# Substitutions in a nanobody against non-heme chloroperoxidase

The target was non-heme chloroperoxidase from Flavobacteriaceae: MIILAVPPDDLFKGMENGIKNDRAGFLKGFGSGFVNYEENKERISQAQLDYNFQIALDASPKGTLDCINAFGRTDLRDALKKIDVPTLFIHGDTDNIVPIEPSSKQGHSIVKDSKLEIIKDAPHGLYVTHKDEVNKILLDFIK

The starting nanobody, numbered sequentially along its chain, was: QVQLQESGGGLVQPGGSLRLSCAASGTTFSLNSLGWYRQAPGKERELVASIWVYGGTYMAESVEGRFTISRDNVKNTLYLQMNSLKPEDTAMYYCRDYRYGSWGQGTQVTVSS

Computed backbone of the complex, before any changes:
């Protein structure tokens, strides 16, 4: 139960190494895995995948590495306990980048006034592949 | 179709060790995050350990220091090394492939004197 978002050890070291070794190659492969492209071709076009890849390439390489380090080495559990506003967790049950149990499910168990919405067969990039489902959940939550 | 098959369960005395294996077909484990779950009678299935595609592992507090998750990408196999077993570790143990949301059929671990 200690990796609500990220454990403090070597989590996501493969991302850091991939970016340092071949940033463009890594980001292209990561973008495909981000949306489980082979399983979601009916929901996301190759053109959208390529567009997302170009956006990723425009990010600062140093900024990207620093964010990964912050996410990978920060224990947020005590901070989550302090959240006292209505909170929504949305997670795909086939998220291959961040498994749901050590993340959104743990966060949901910690944040008192929270709701967990699980989208079946959705990847990490579910706001791209399952945007109608996500939009409905968001609209229902803010009502 | 992704198929997952667990093995290595059995009856063991407290303090003993077991090594669980999960063999996969229809997927390439090196591209996937994977997990071991367990379910004791009358309880919900709970995450025991996970190993993440881009590096890192998670271990439930109840098994920290006693269990080790690993994988062999050449054999396409996930492992759970279980040491210092306790009666409360008694459960059906399941392998999961997060990319496809697939589950194995489970292997029983029983820790009893």
């Amino acid at each position: 139960m200690i990796i609500l978002a990220v454990p403090p050890d070597d989590l996501f070291k493969g991302m850091e190494n991939g970016i340092k070794n071949d940033r463009a190659g890594f980001l292209k492969g990561f973008g495909s895995g981000f949306v489980n492209y082979e399983e979601n071709k009916e929901r996301i076009s190759q053109a959208q995948l390529d567009y997302n890849f170009q956006i990723a390439l425009d990010a600062s390489p140093k900024g990207t590495l620093d964010c990964i380090n912050a996410f990978g080495r920060t224990d947020l559990r005590d901070a989550l306990k302090k959240i006292d506003v209505p909170t929504l967790f949305i997670h795909g049950d086939t998220d291959n980048i961040v498994p749901i149990e050590p993340s959104s499910k743990q966060g949901h168990s910690i944040v008192k006034d929270s709701k967990l919405e699980i989208i079946k067969d959705a990847p990490h990039g579910l706001y791209v592949t399952h945007k109608d489902e996500v939009n409905k959940i968001l609209l229902d939550f803010i009502k | 179709q992704v198929q997952l098959q667990e093995s290595g369960g059995g009856l063991v005395q407290p303090g003993g060790s077991l090594r669980l294996s999960c063999a996969a077909s229809g997927t390439t484990f090196s591209l996937n995050s994977l997990g071991w779950y367990r379910q004791a009678p009358g309880k919900e299935r709970e995450l025991v350990a996970s190993i993440w595609v881009y590096g890192g592992t998670y271990m439930a507090e109840s098994v920290e220091g006693r269990f080790t998750i690993s994988r062999d990408n050449v054999k396409n196999t996930l492992y759970l090394q279980m040491n210092s077993l306790k009666p409360e570790d008694t459960a059906m143990y399941y392998c999961r492939d997060y990319r496809y949301g697939s589950w194995g059929q489970g292997t029983q671990v029983t820790v009893s004197s």

All structures and binding effects here were computed and would need confirming by experiment.

Mutant 1. With histidine in place of Tyr54 in CDR2, the nanobody was predicted to bind far more weakly than the starting design. Tyrosine had rested against the target's Met15, Phe26, Phe30 and Ile97, with backbone hydrogen bonds to Lys13 and Gly14. Histidine touched Leu11 and Met15 and bonded to the Ile97 backbone, but lost both phenylalanines and the original bonds. This hydrophobic patch probably needed the larger ring.

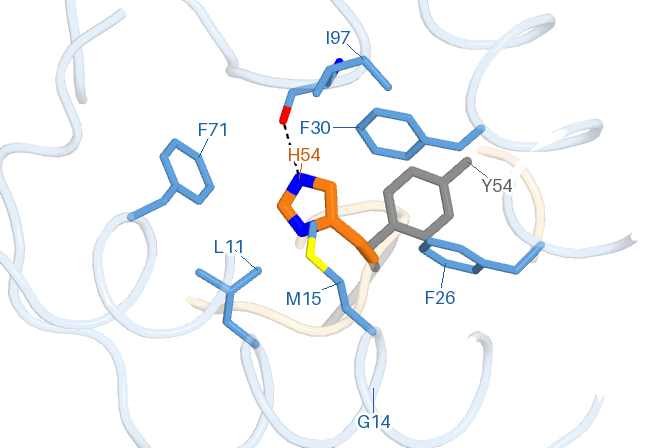
Histidine (orange) in place of Tyr54 (gray), with target residues including Met15, Phe26 and Phe30 in blue. The close-ups each come from a single predicted structure, whose polar contacts are dashed; only those that persist from model to model count as bonds in the text.

Mutant 2. Tyrosine in place of Gly56 in CDR2 was expected to make a much weaker binder. Glycine had only grazed the target, whereas the ring reached its Val6, Pro7 and Leu11. However, the nanobody's Trp52 lost target Phe12 and its Tyr54 lost its backbone hydrogen bonds, suggesting that the added bulk disturbed the loop.

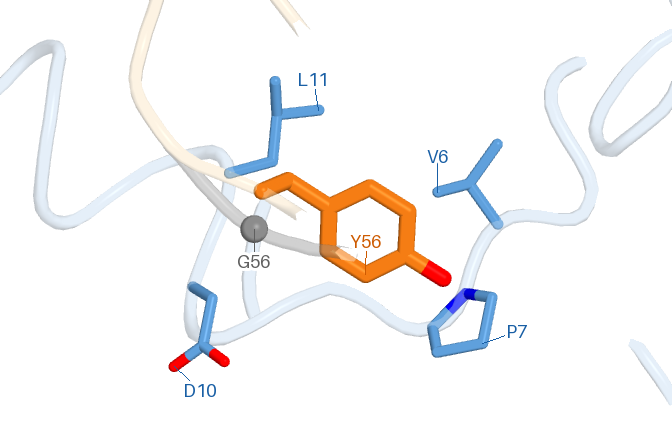
Tyrosine in place of Gly56, beside target Val6, Pro7, Asp10 and Leu11.

Mutant 3. Asparagine in place of Arg99 in CDR3 gave far weaker predicted binding. Arginine had formed a salt bridge with target Glu39 and leaned on target Asn96. The mutant could not be placed reliably, so a need for length or positive charge here was only an inference.

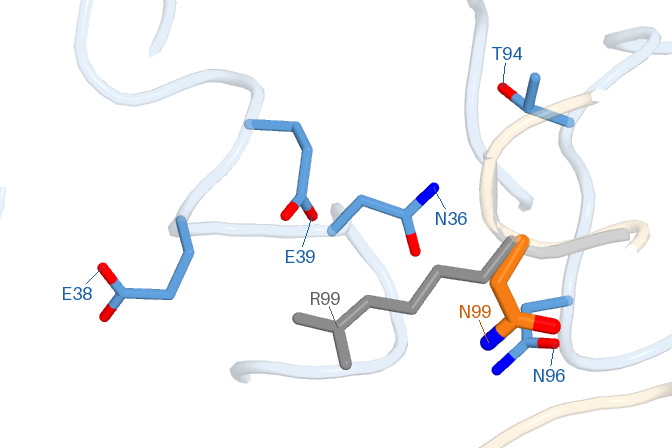
Asparagine in place of Arg99, overlaid on the earlier pose near target Glu39 and Asn96.

Mutant 4. A nanobody with tyrosine in place of Ser50 in CDR2 was expected to be a weaker binder. Serine had made no lasting contact. Tyrosine met target Pro99 and Pro102, while the nanobody's Trp52 left those prolines and Val98 for Met15 and Ile97. The new ring apparently competed for a surface that was already well covered.

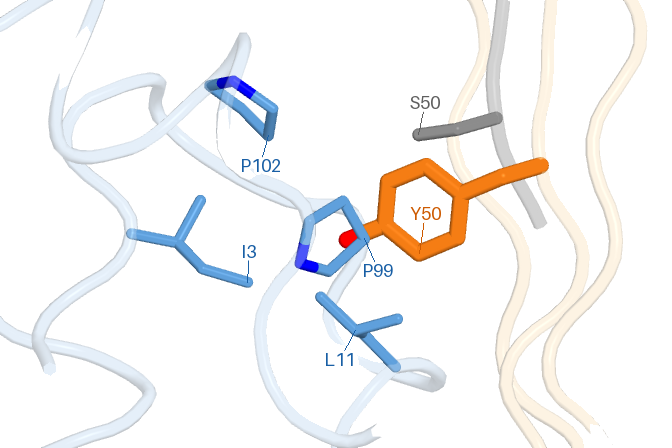
Tyrosine in place of Ser50, with target Ile3, Leu11, Pro99 and Pro102.

Mutant 5. Valine in place of Tyr100 in CDR3 left predicted binding about the same, and was not kept. Tyrosine had lain against target Glu39 and hydrogen-bonded to it, while valine scarcely reached it. The nanobody's Arg99 gained contact with target Asn36, so the loss may have been either minor or offset.

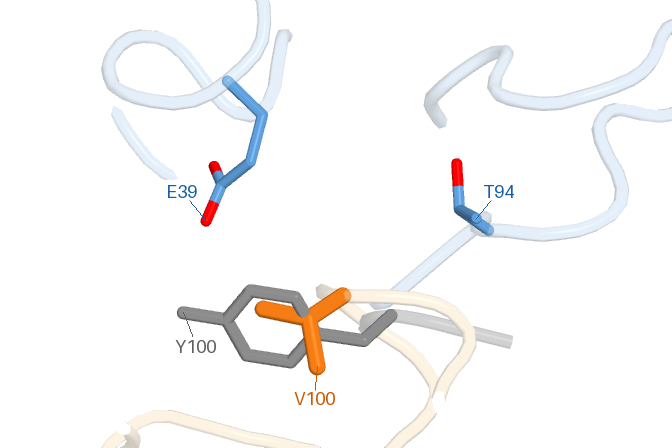
Valine in place of Tyr100, near target Glu39 and Thr94.

Mutant 6. Serine in place of Asn32 and tyrosine in place of Ser33 in CDR1, together with asparagine in place of Tyr54, were predicted to weaken binding greatly. Asn32 had hardly met the target, but Ser33 had hydrogen-bonded to its Asn96 and Tyr54 had covered its hydrophobic patch. No dependable structure emerged, and no single substitution could be blamed.

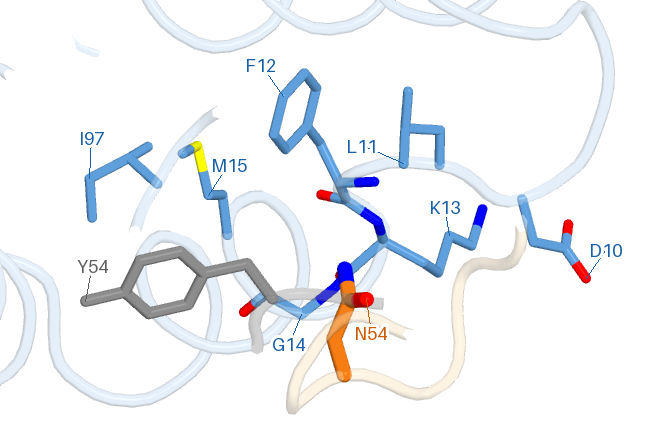
Asparagine in place of Tyr54, overlaid on the earlier pose near target Gly14, Met15 and Ile97.

Mutant 7. Carrying valine in place of Tyr58 in CDR2, lysine in place of Arg99 and phenylalanine in place of Tyr100, this mutant was predicted to bind more tightly and became the working design. Tyr58 had touched target Pro102; valine added the hydrophobic Leu4 and Val6. Nearby, the nanobody's Met59 and Glu61 gained backbone hydrogen bonds to target Ala5 and Ile3. Lys99 and Phe100 stayed against target Asn96 and Glu39, respectively, although the polar links to Glu39 disappeared, as did hydrogen bonds from Gly55 to target Phe12 and from Tyr98 to target Glu101. A closer fit along the target's N-terminal stretch may have outweighed these losses, but the substitutions were judged together.

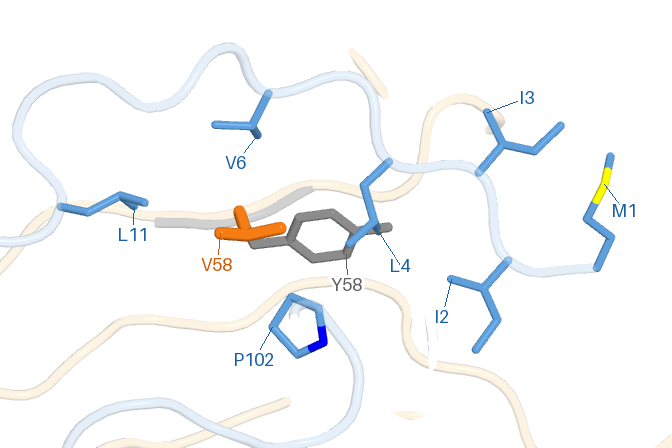
Valine in place of Tyr58, among target Ile3, Leu4, Val6 and Pro102.

Mutant 8. Aspartate in place of Ser33 was expected to give a far weaker binder than the new working design. Serine had hydrogen-bonded to target Asn96 and sat against Pro99. The mutant's position was uncertain, but a carboxylate would plausibly be hard to bury so close to the target's backbone.

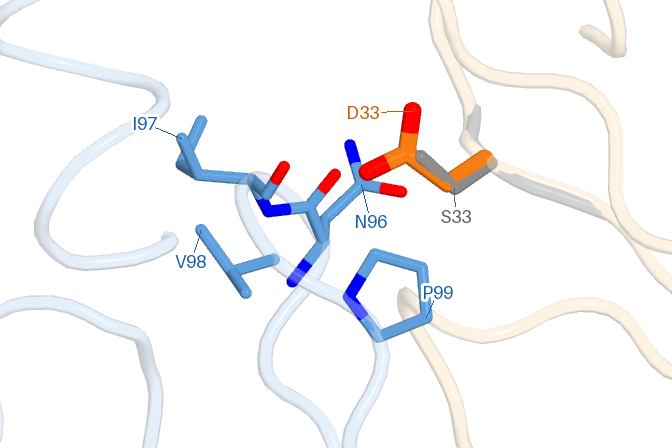
Aspartate in place of Ser33, overlaid on the earlier pose near target Asn96 and Pro99.

Mutant 9. With threonine in place of Ser50, the nanobody was predicted to bind much more weakly. Serine had brushed target Pro102, and threonine only brushed that residue and Pro99. Yet the nanobody's Trp52 and Tyr54 both lost target Phe12, and Tyr54 lost its backbone bond to Gly14. As with tyrosine here, extra bulk seemed to unsettle the neighbors.

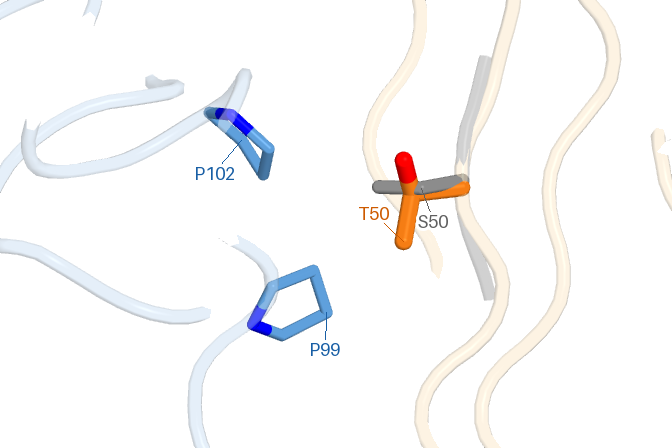
Threonine in place of Ser50, beside target Pro99 and Pro102.

Mutant 10. In CDR3, phenylalanine in place of Tyr98, methionine in place of Lys99 and arginine in place of Gly101 were together expected to make a much weaker binder. The original residues had contacted target Pro99, Asn96 and, faintly, Thr94, respectively. Without a trustworthy model of the complex, the cause remained unresolved.

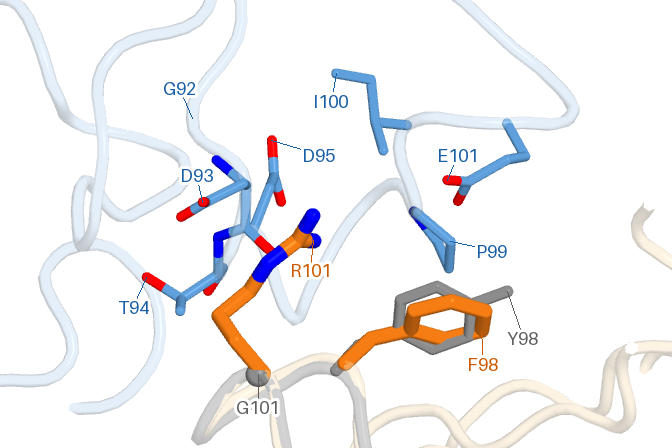
Phenylalanine in place of Tyr98 and arginine in place of Gly101, overlaid on the earlier pose near target Thr94, Pro99 and Glu101.

Mutant 11. Predicted binding was weaker with glutamine in place of Val58. Glutamine kept target Pro102 and touched Ala5 but gave up Leu4 and Val6, and the backbone bonds from the nanobody's Met59 and Glu61 vanished. Those bonds had also been absent with tyrosine, so a compact hydrophobic residue probably let the two chains approach.

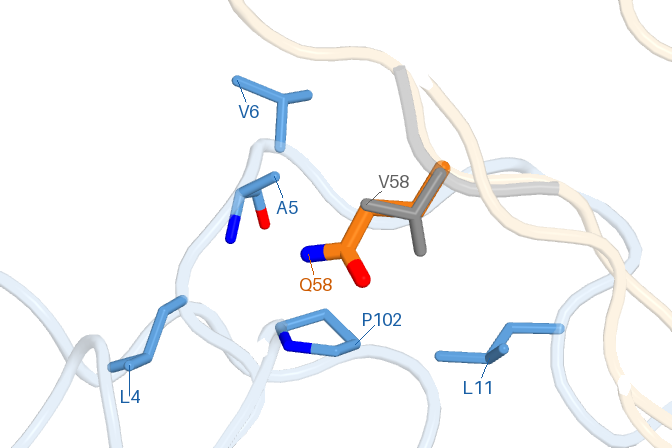
Glutamine in place of Val58, with target Leu4, Ala5, Val6 and Pro102.

Mutant 12. The mutant with isoleucine in place of Gly55 in CDR2 was predicted to bind about as tightly as the working design, which was retained. A backbone bond to target Leu11 gave way to contacts with Leu11, Phe12 and Pro99. The nanobody shifted, its Trp52 trading target Leu11, Phe12 and Pro102 for Asn96 and Ile97. Gains and losses apparently cancelled.

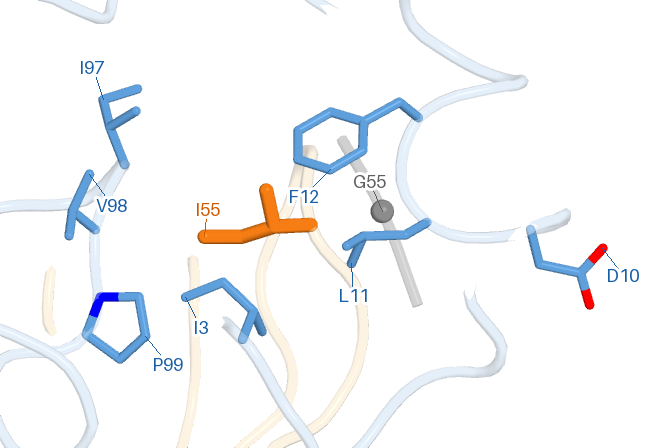
Isoleucine in place of Gly55, near target Leu11, Phe12 and Pro99.

Mutant 13. Methionine in place of Tyr98 was expected to yield a far weaker binder. Both side chains touched target Pro99, but elsewhere the nanobody's Tyr54 lost target Phe12 and its Val58 lost target Leu4. A rigid ring against the proline may have steadied the interface better than a flexible chain.

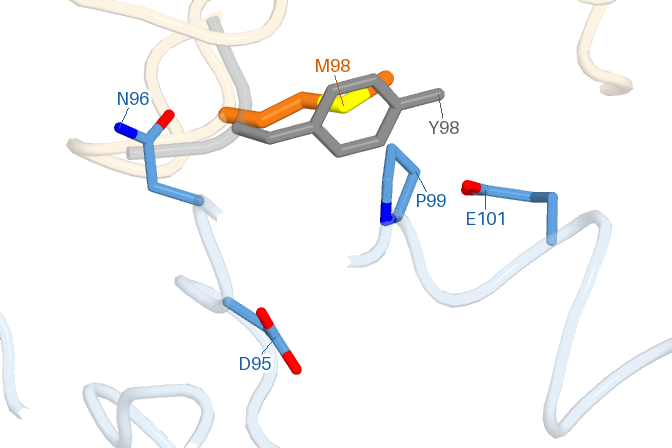
Methionine in place of Tyr98, beside target Asn96, Pro99 and Glu101.

Mutant 14. With asparagine in place of Gly101, the nanobody was predicted to bind more tightly, and the substitution joined the working design. Glycine had skimmed target Thr94, and asparagine only skimmed Asp93 and Thr94. The nanobody's Val53 gained contact with target Ile97, while its Arg96 lost a hydrogen bond to target Asp93. These changes did not clearly explain the improvement.

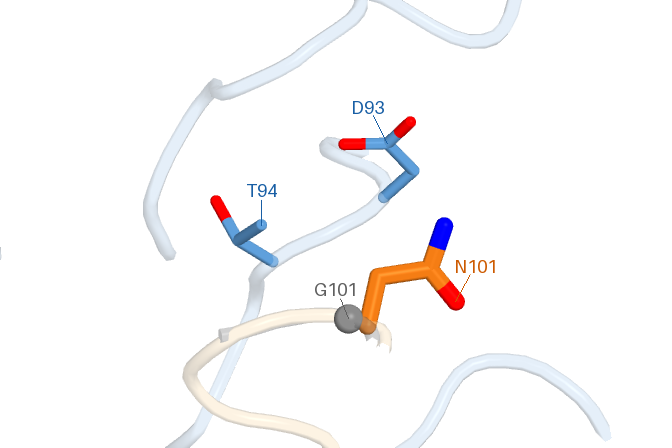
Asparagine in place of Gly101, near target Asp93 and Thr94.

Mutant 15. Arginine in place of Lys99 made no appreciable difference to predicted binding, so lysine stayed. Both lay against target Asn96, and arginine restored the salt bridge with Glu39. That bridge seemed to add little beyond what a long, positive side chain already supplied.

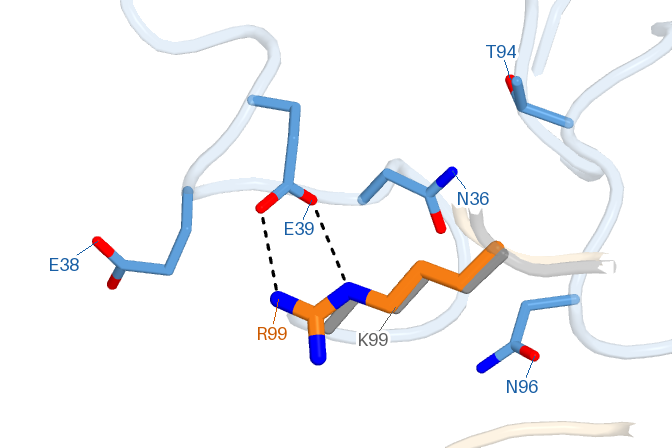
Arginine in place of Lys99, with target Asn36, Glu39 and Asn96.

The best design was mutant 14, which carried Val58, Lys99, Phe100 and Asn101 and was expected to be a stronger binder than the starting nanobody: QVQLQESGGGLVQPGGSLRLSCAASGTTFSLNSLGWYRQAPGKERELVASIWVYGGTVMAESVEGRFTISRDNVKNTLYLQMNSLKPEDTAMYYCRDYKFNSWGQGTQVTVSS

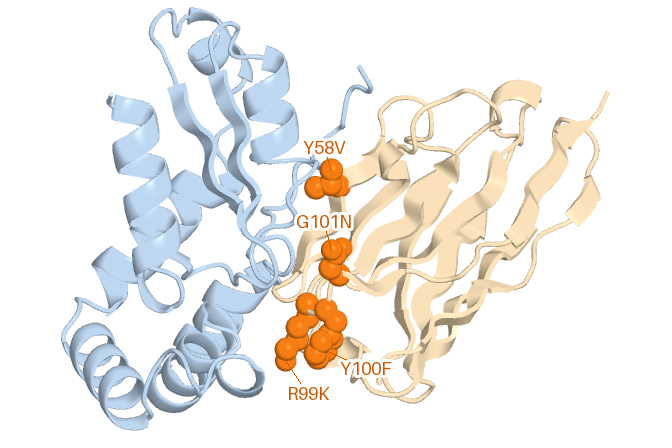
The final complex, with the target pale blue, the nanobody pale orange and the substituted side chains as orange spheres.

Against this target, the predictions favored an interface built on aromatic side chains. The nanobody's Trp52 covered target Leu11, Phe12, Val98, Pro99 and Pro102, its Tyr54 met target Met15, Phe26, Phe30 and Ile97, and its Tyr98 lay on target Pro99. Polar contacts surrounded them, from Ser33 and the Leu31 backbone to target Asn96, and from Tyr37 and Arg96 to target Glu101.

Elsewhere on the nanobody, the predictions favored a compact hydrophobic residue at 58, lysine or arginine at 99 and asparagine at 101, while tolerating isoleucine at 55 and valine at 100. They disfavored aspartate at 33, histidine at 54, methionine at 98 and added bulk at 50 or 56, where larger side chains came with the loss of contacts that the CDR2 aromatics already made.